The target was a DUF2911 domain-containing protein.

Target sequence: MHLRSLALAACCTLLTTATTLQINAQSGGVQTDSAQPSSKPVASPPATAEVSLNGKQLTIKYNSPRLKGRTIGTTIVPYGQVWRTGANPATTFITATNLKIGTLDVPAGTYTLYTLPSASQWLLIVNKQTGQWGTDYSQAKDLGRTPMTSKTLPASQENMSISFDHTKGATTELHVKWATTDEYVTVKAE

Starting nanobody, numbered sequentially: QVQLVESGGALVQPGGSLRLSCAASGFTFSDSLMRWYRQAPGKEREWVAGIIIDKDLISYEDSVKGRFTISRDDARNTVYLQMNSLKPEDTAVYYCAARPYSDEPFDPGIEYWGQGTQVTVSS

A model of the two together, with the target as the first chain:
């Protein structure tokens, strides 16, 4: 039940009066609440990465979690466990063209991306499942895995991101960034 | 607090159609994975179709692809399953399930279930 505004100001004149200004400033009349007070964003908002290679679209749809003072490899994104590379539903990868991703041949289609984080070398996992919750990983559905290259970001990044960087012609880099971690792999349209 | 109410189950002849509804409450509808499952007598519950609401990503189990369509009405927080060309093997209790998003990126989440609605496909 919404709290109703007090409807009534005394009808004061000069000091009291046509304080219609005050009614508006006070929200004195019944005010409709905004349909959605947006005082709190979703914990892991949806995000999209897109790139065009030779006129063919690559799209990654994911949810972007926040770091919240946690440490990659230990308290979050534990090393040695397959990670949904995002939050909540699985991270979906859609490609309109055949690709070489690192060492993998990836036909055009729709896939899930997972990673296998490691203190030494992360793996990118391209998986044939689609539409599942992110923790519903099945290795039997892997198309393949490919090594990633590690970089250290100059400043900690609060929101996890996936992006296509350094695009030249038919080649780009797929980056997974969070905290000071930047893991990437070369992607080439074929 | 989370509630899912299925409706629309009925007895139909082979080749017939039904539309199931699942009215949802108690969570932000746009921040969820909504799914339909079914369970035939003596069998395990199996996934049928799903929709990731905020990305409009839809998926189907192979045996229903082309016959069943999942859709939603955001204004009513409702998910539908349109079932066409029904076969006797589609006979089952159909369940709506919801997995609301969590604040924690490694949280497997809690899946909530409706009570189910019976679909019977019989001559």
């Amino acid at each position: 039940m919404h709290l109703r505004s007090l409807a009534l100001a005394a009808c004061c004149t000069l000091l009291t009066t046509a304080t219609t200004l005050q009614i508006n400033a006070q929200s004195g009349g019944v005010q409709t609440d905004s349909a959605q007070p947006s005082s709190k964003p979703v914990a892991s908002p949806p995000a999209t990465a897109e790139v065009s290679l030779n006129g063919k679209q690559l799209t990654i749809k994911y949810n972007s979690p926040r770091l919240k003072g946690r440490t990659i490899g230990t308290t979050i994104v534990p090393y040695g466990q397959v990670w949904r590379t995002g939050a909540n539903p699985a991270t979906t990868f859609i490609t309109a063209t055949n690709l070489k991703i690192g060492t993998l041949d990836v036909p055009a289609g729709t896939y899930t991306l997972y990673t296998l984080p490691s203190a030494s070398q992360w793996l990118l996992i391209v998986n044939k499942q689609t539409g599942q919750w992110g923790t519903d990983y099945s290795q039997a559905k892997d198309l393949g895995r490919t090594p990633m290259t590690s970089k250290t970001l100059p400043a900690s990044q609060e929101n996890m991101s996936i992006s296509f960087d350094h695009t030249k012609g038919a080649t780009t880099e797929l980056h997974v960034k969070w905290a000071t971690t930047d893991e990437y792999v070369t992607v080439k349209a074929e | 607090q989370v509630q899912l109410v299925e409706s629309g189950g009925a007895l139909v002849q082979p080749g017939g159609s039904l539309r199931l509804s699942c009215a949802a409450s108690g969570f932000t509808f746009s921040d969820s994975l909504m799914r339909w499952y079914r369970q035939a007598p003596g069998k395990e519950r199996e996934w049928v179709a799903g929709i990731i609401i905020d990305k409009d990503l839809i998926s189907y189990e192979d045996s229903v692809k082309g016959r069943f369509t999942i859709s939603r009405d955001d204004a009513r927080n409702t998910v539908y399953l349109q079932m066409n060309s029904l076969k006797p093997e589609d006979t089952a209790v159909y369940y709506c399930a919801a997995r609301p998003y969590s604040d924690e990126p490694f949280d497997p989440g809690i899946e909530y279930w409706g009570q189910g609605t019976q679909v019977t496909v019989s001559s």

Nothing was measured at the bench; all structures and effects on binding were computed predictions.

## Round 1: D31N

Binder D31, in CDR1, had no steady target contact. Introduced into the binder, D31N improved predicted affinity, and the variant became the parent. The pose shifted and N31 grazed target V42. A neutral amide may suit that nonpolar neighbour better than a charge.

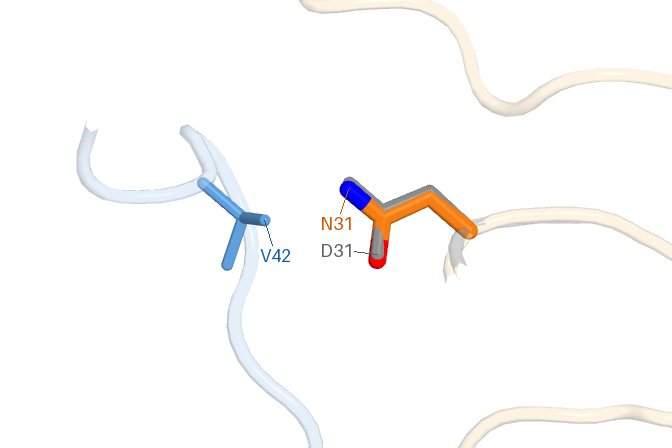
D31N beside target V42, with the old side chain gray, the new one orange and target residues blue. Only one of the repeated predictions is pictured each time, with dashes for its possible hydrogen bonds; the discussion ignores those that don't recur across predictions.

## Round 2: P105Q

In CDR3, P105 rested against target P65 and R70 and made a backbone hydrogen bond to R84. Under P105Q, predicted affinity fell sharply. No reliable pose emerged; proline's rigid ring may have been shaping the loop.

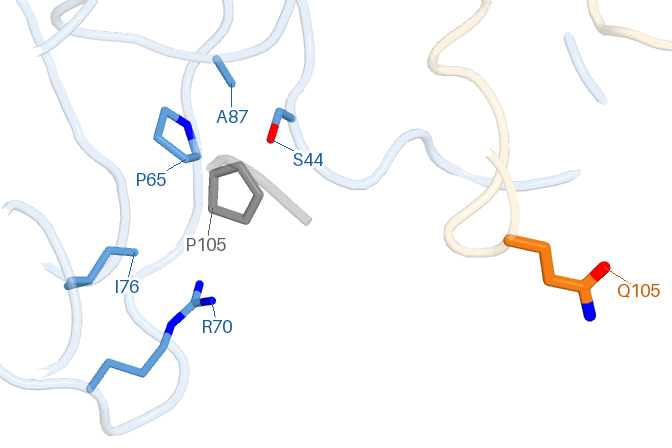
P105Q overlaid on the parent's pose near target P65, R70 and I76.

## Round 3: Y101N

CDR3 residue Y101 lay against target N88, P89 and W133. For modelled binding, Y101N was strongly detrimental. The binder could not be placed confidently. A small amide probably could not replace the ring's broad packing surface.

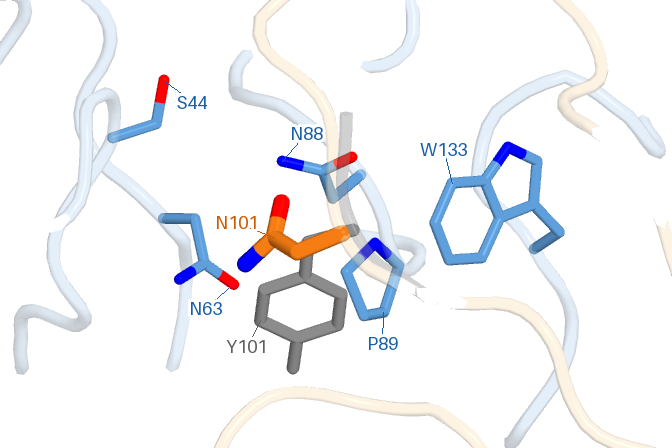
Y101N overlaid on the parent's pose near target N88, P89 and W133.

## Round 4: K55L+F106P

K55, in CDR2, contacted target K61 and Y62, with a hydrogen bond to N63 and a backbone one to K61. F106, in CDR3, touched target I76, V77 and W83. The predicted effect of K55L+F106P was an improvement, and both substitutions were carried forward.

L55 lost the bond to target N63, kept the other contacts and added P46, while P106 had no steady partner. In the shifted pose, binder D107 gained a salt bridge to target R84 and packing against W133. Binder P105 left target P65, and both P105 and D107 lost their backbone bonds to R84. Leucine may have helped by replacing a positive charge beside target K61 with nonpolar surface, but neither substitution was tried alone.

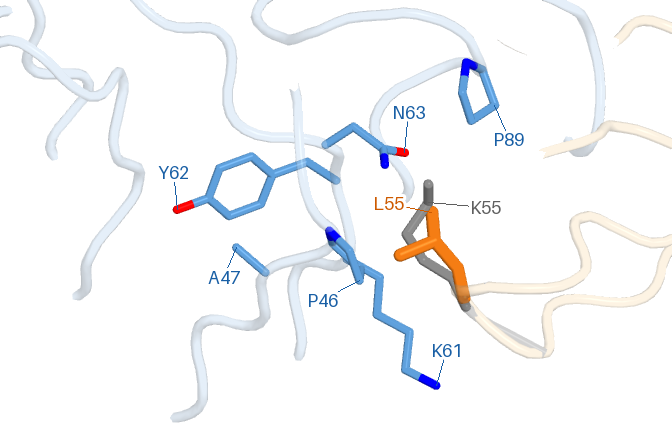
K55L among target P46, K61, Y62 and N63.

## Round 5: E104D

In this parent, CDR3 residue E104 had no stable partner. E104D conserved predicted affinity and was not kept. The pose shifted, and D104 formed salt bridges with target K68 and R70, while binder P105 and P108 gained backbone bonds to target R70 and W133, respectively. However, binder D103 left target A43, and D107 lost its R84 salt bridge and W133 packing. Gains and losses plausibly cancelled.

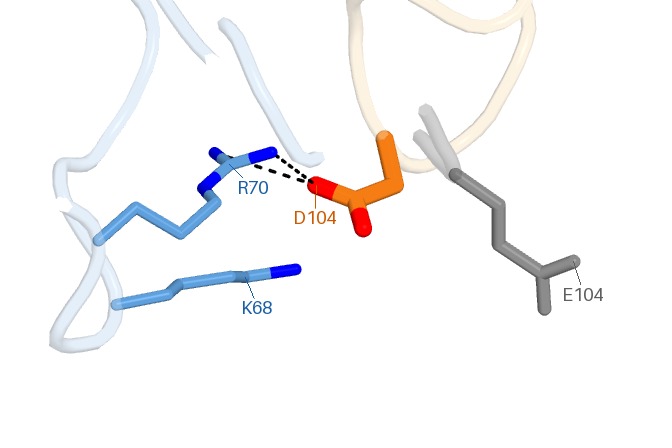
E104D with target K68 and R70.

## Round 6: T28E+D107Y

T28, in CDR1, hydrogen-bonded to the backbone of target S38. D107, in CDR3, lay against target R84 and W133, salt-bridging the first and hydrogen-bonding the second. Under T28E+D107Y, computed affinity held steady, and the parent stayed. In a different pose, E28 had no steady contact and Y107 made a backbone bond to target W133. The old contacts therefore seemed replaceable.

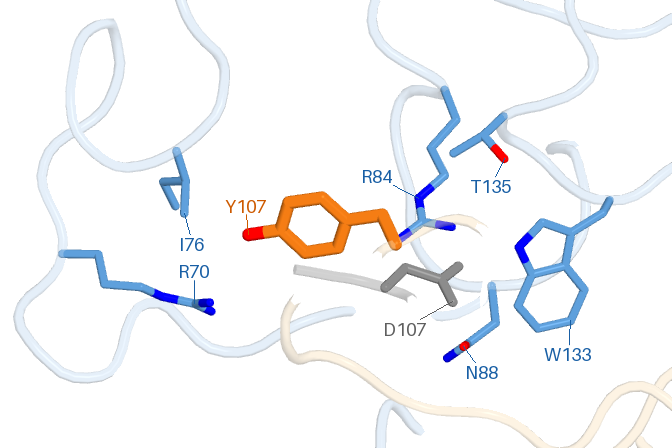
D107Y near target R70, R84 and W133.

## Round 7: R99E+Y101K

In CDR3, R99 touched target W133 and formed a salt bridge with D136, while Y101 covered target N88, P89 and W133. R99E+Y101K was severely detrimental to predicted binding. No dependable pose was found. Charge reversal near D136 and loss of the ring could each have contributed.

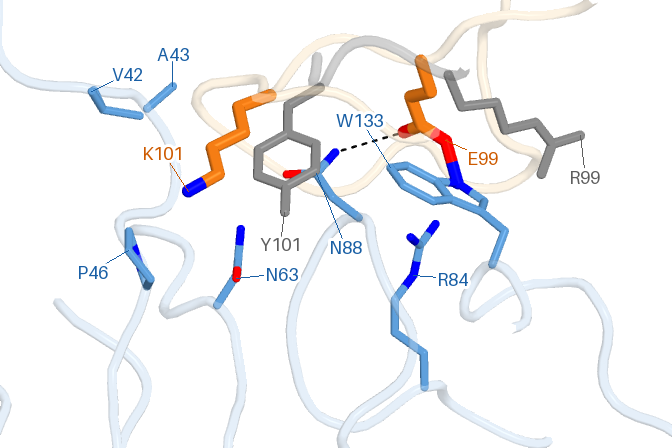
R99E+Y101K near target R84, N88 and W133.

## Round 8: D54W+E111S

D54, in CDR2, sat against target P46 and hydrogen-bonded to N63; E111, in CDR3, had no steady contact. Judged against the parent, the effect of D54W+E111S was a large reduction in modelled binding. The pose was uncertain. Tryptophan may have crowded the site, though its effect was not isolated.

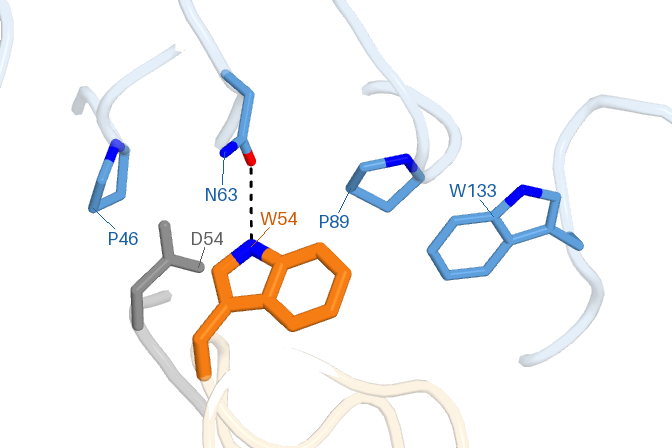
D54W near target P46, N63 and P89.

## Round 9: L57G

CDR2 residue L57 leaned on the target strand residues K61 and T92. L57G gave a badly compromised predicted affinity. The binder took a different pose, with G57 making no lasting contact. Removing the side chain probably cost nonpolar packing and may have loosened the loop.

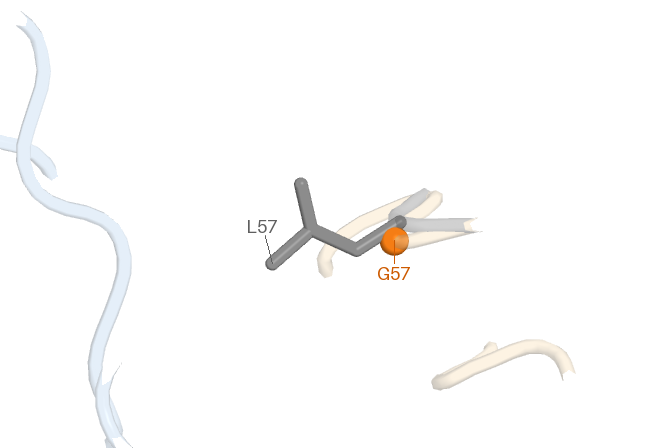
L57G, with no target residue close enough to draw.

## Round 10: D54H

Binder D54 touched target P46 and hydrogen-bonded to N63. Under D54H, expected affinity dropped steeply. In a different pose, H54 still met P46 but lacked the N63 bond. The larger, mostly neutral ring may have been a poor substitute for a compact carboxylate.

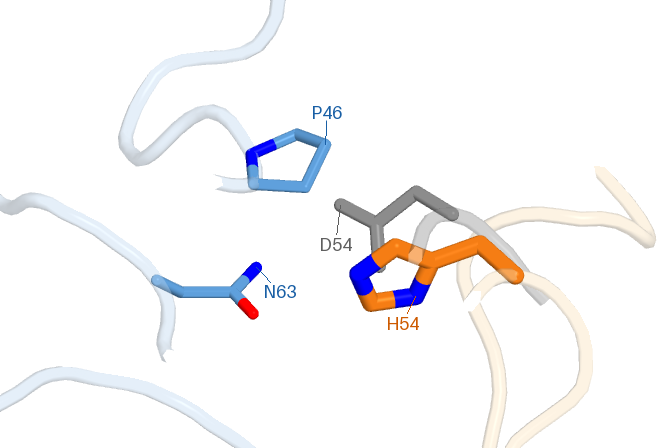
D54H with target P46 and N63.

## Round 11: L33H

L33, in CDR1, rested on target W133. For computed binding, L33H was highly detrimental. The pose shifted, with H33 touching target Q132 and W133 and hydrogen-bonding to the G131 backbone, while binder R35 gained a salt bridge to target D136. These added contacts did not explain the loss; burying a polar ring in place of leucine may have been costly.

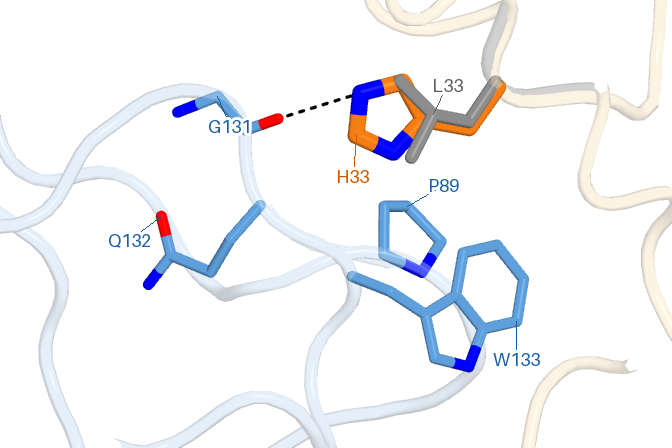
L33H beside target G131, Q132 and W133.

## Round 12: Y101F

Y101F removed only the hydroxyl from the binder ring facing target N88, P89 and W133. Its predicted effect was a reduction in binding. F101 kept those partners, but the pose shifted: binder D107 lost its salt bridge to target R84, while binder P105 gained contact with target P65 and a backbone bond to R70. The milder loss than with asparagine suggested that the ring did much of the work and the hydroxyl added to it.

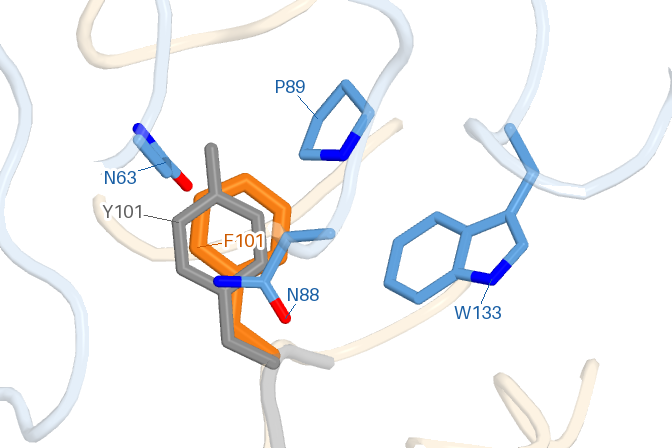
Y101F with target N63, N88, P89 and W133.

## Round 13: D54V+Y101V

Binder D54 engaged target P46 and N63, and binder Y101 engaged N88, P89 and W133. Introduced together, D54V+Y101V greatly compromised predicted affinity. No trustworthy pose resulted. Valine offered neither a carboxylate nor an aromatic face, and either absence could have mattered.

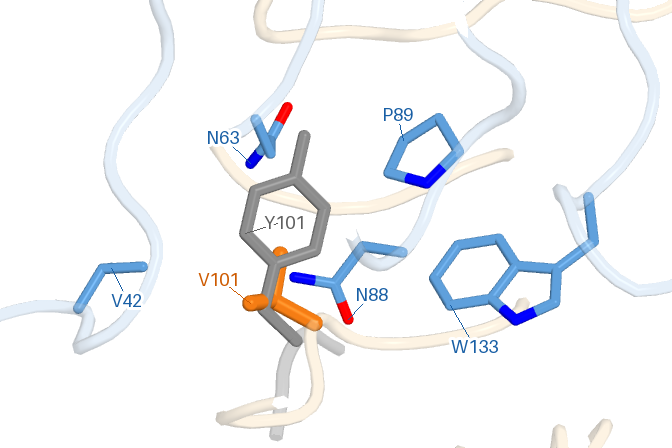
Y101V near target N88, P89 and W133.

## Round 14: D54Q

D54Q put a longer, neutral side chain where the binder's aspartate met target P46 and N63. Modelled affinity went far down. Q54 touched P46 in a different pose, without the N63 bond. Polarity alone was apparently insufficient here.

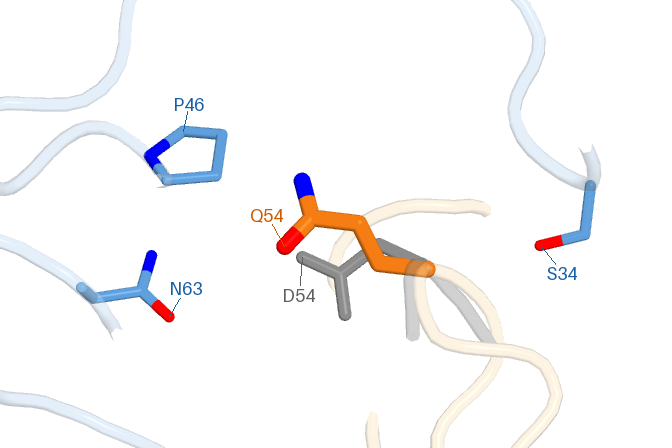
D54Q with target S34, P46 and N63.

## Round 15: E111T

CDR3 residue E111 had no consistent target partner. For predicted binding, E111T was neutral, and it was not adopted. The pose shifted, but T111 was equally unengaged, suggesting that this side chain contributed little.

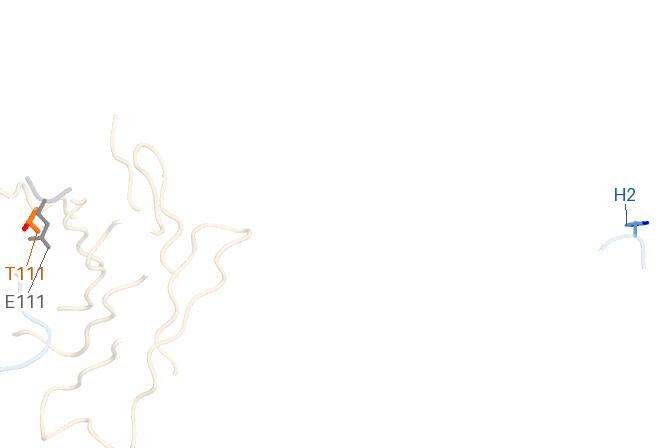
E111T with target H2.

## Round 16: Y101L

Y101L placed an aliphatic side chain where the binder's ring met target N88, P89 and W133. Relative to the parent, the computed effect was a large reduction in binding. No pose could be assigned with confidence. The patch seemed to need a flat aromatic surface beyond simple hydrophobicity.

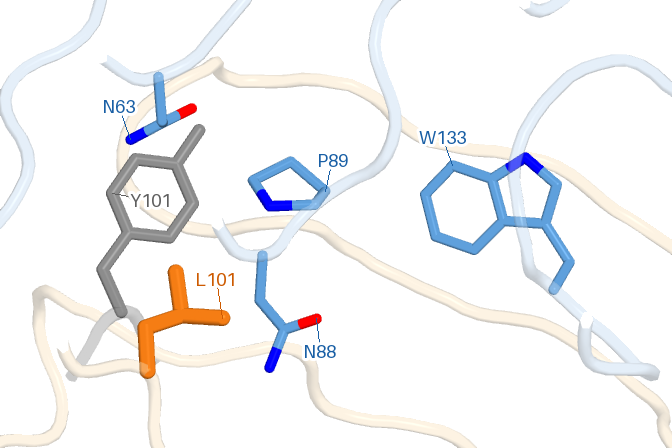
Y101L near target N88, P89 and W133.

## Round 17: D56S+Y112M

D56, in CDR2, only brushed target K61, and Y112, in CDR3, lay against target S5. D56S+Y112M conserved predicted affinity, leaving the parent in place. In a shifted pose, S56 still brushed K61 and M112 had no steady contact. Both positions appeared peripheral.

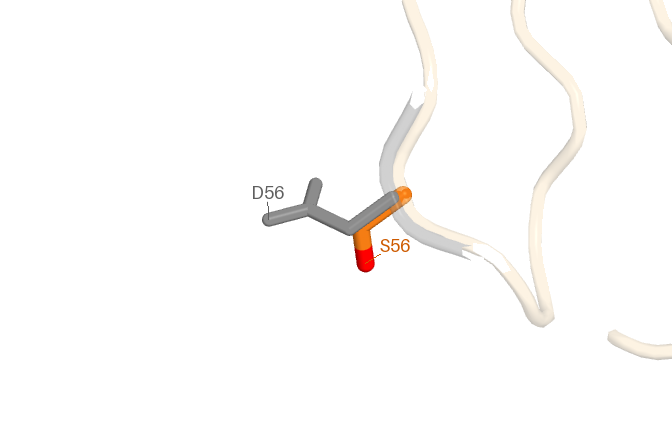
D56S, with no target residue near enough to show.

## Round 18: D54Q+P100L

Binder D54 contacted target P46 and N63, while P100, in CDR3, grazed target W133. Under D54Q+P100L, predicted affinity fell heavily. The pose shifted, yet Q54 retained both the P46 contact and the N63 hydrogen bond. L100 still grazed W133, and binder P105 gained a backbone bond to target R70. The contacts did not account for the drop. Since D54Q alone fared similarly, aspartate's length or charge may have mattered beyond its hydrogen bond.

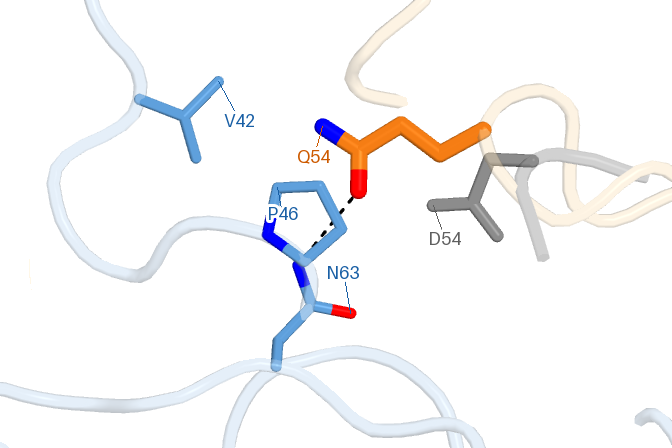
D54Q with target V42, P46 and N63.

## The best design and what the predictions favored

The best design was the round 4 variant, carrying D31N+K55L+F106P. It had a confidently modelled interface and far better predicted binding than the start.

Final sequence: QVQLVESGGALVQPGGSLRLSCAASGFTFSNSLMRWYRQAPGKEREWVAGIIIDLDLISYEDSVKGRFTISRDDARNTVYLQMNSLKPEDTAVYYCAARPYSDEPPDPGIEYWGQGTQVTVSS

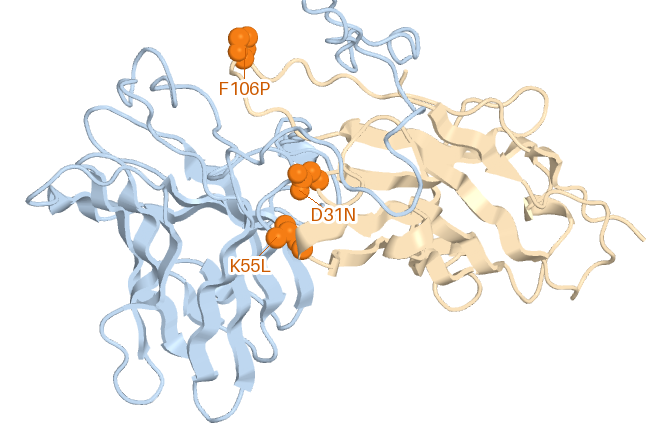
The final complex, with the target pale blue, the binder pale orange and side chains differing from the start as orange spheres.

The predictions favored an aromatic ring at binder position 101, tyrosine over phenylalanine, against target N88, P89 and W133. They also favored aspartate at 54 beside target P46 and N63, leucine at 33 on target W133, and leucine at 57 on target K61 and T92. Neutral asparagine was preferred to aspartate at 31. Support for binder L55 with P106, and for R99 opposite target D136, came only from paired substitutions.

Binder positions 28, 56, 104, 107, 111 and 112 tolerated the changes tried. The predictions disfavored nonaromatic residues at 101, replacing D54, histidine at 33, glycine at 57 and, in an earlier parent, glutamine for P105. Extra salt bridges or hydrogen bonds did not by themselves ensure better predicted binding.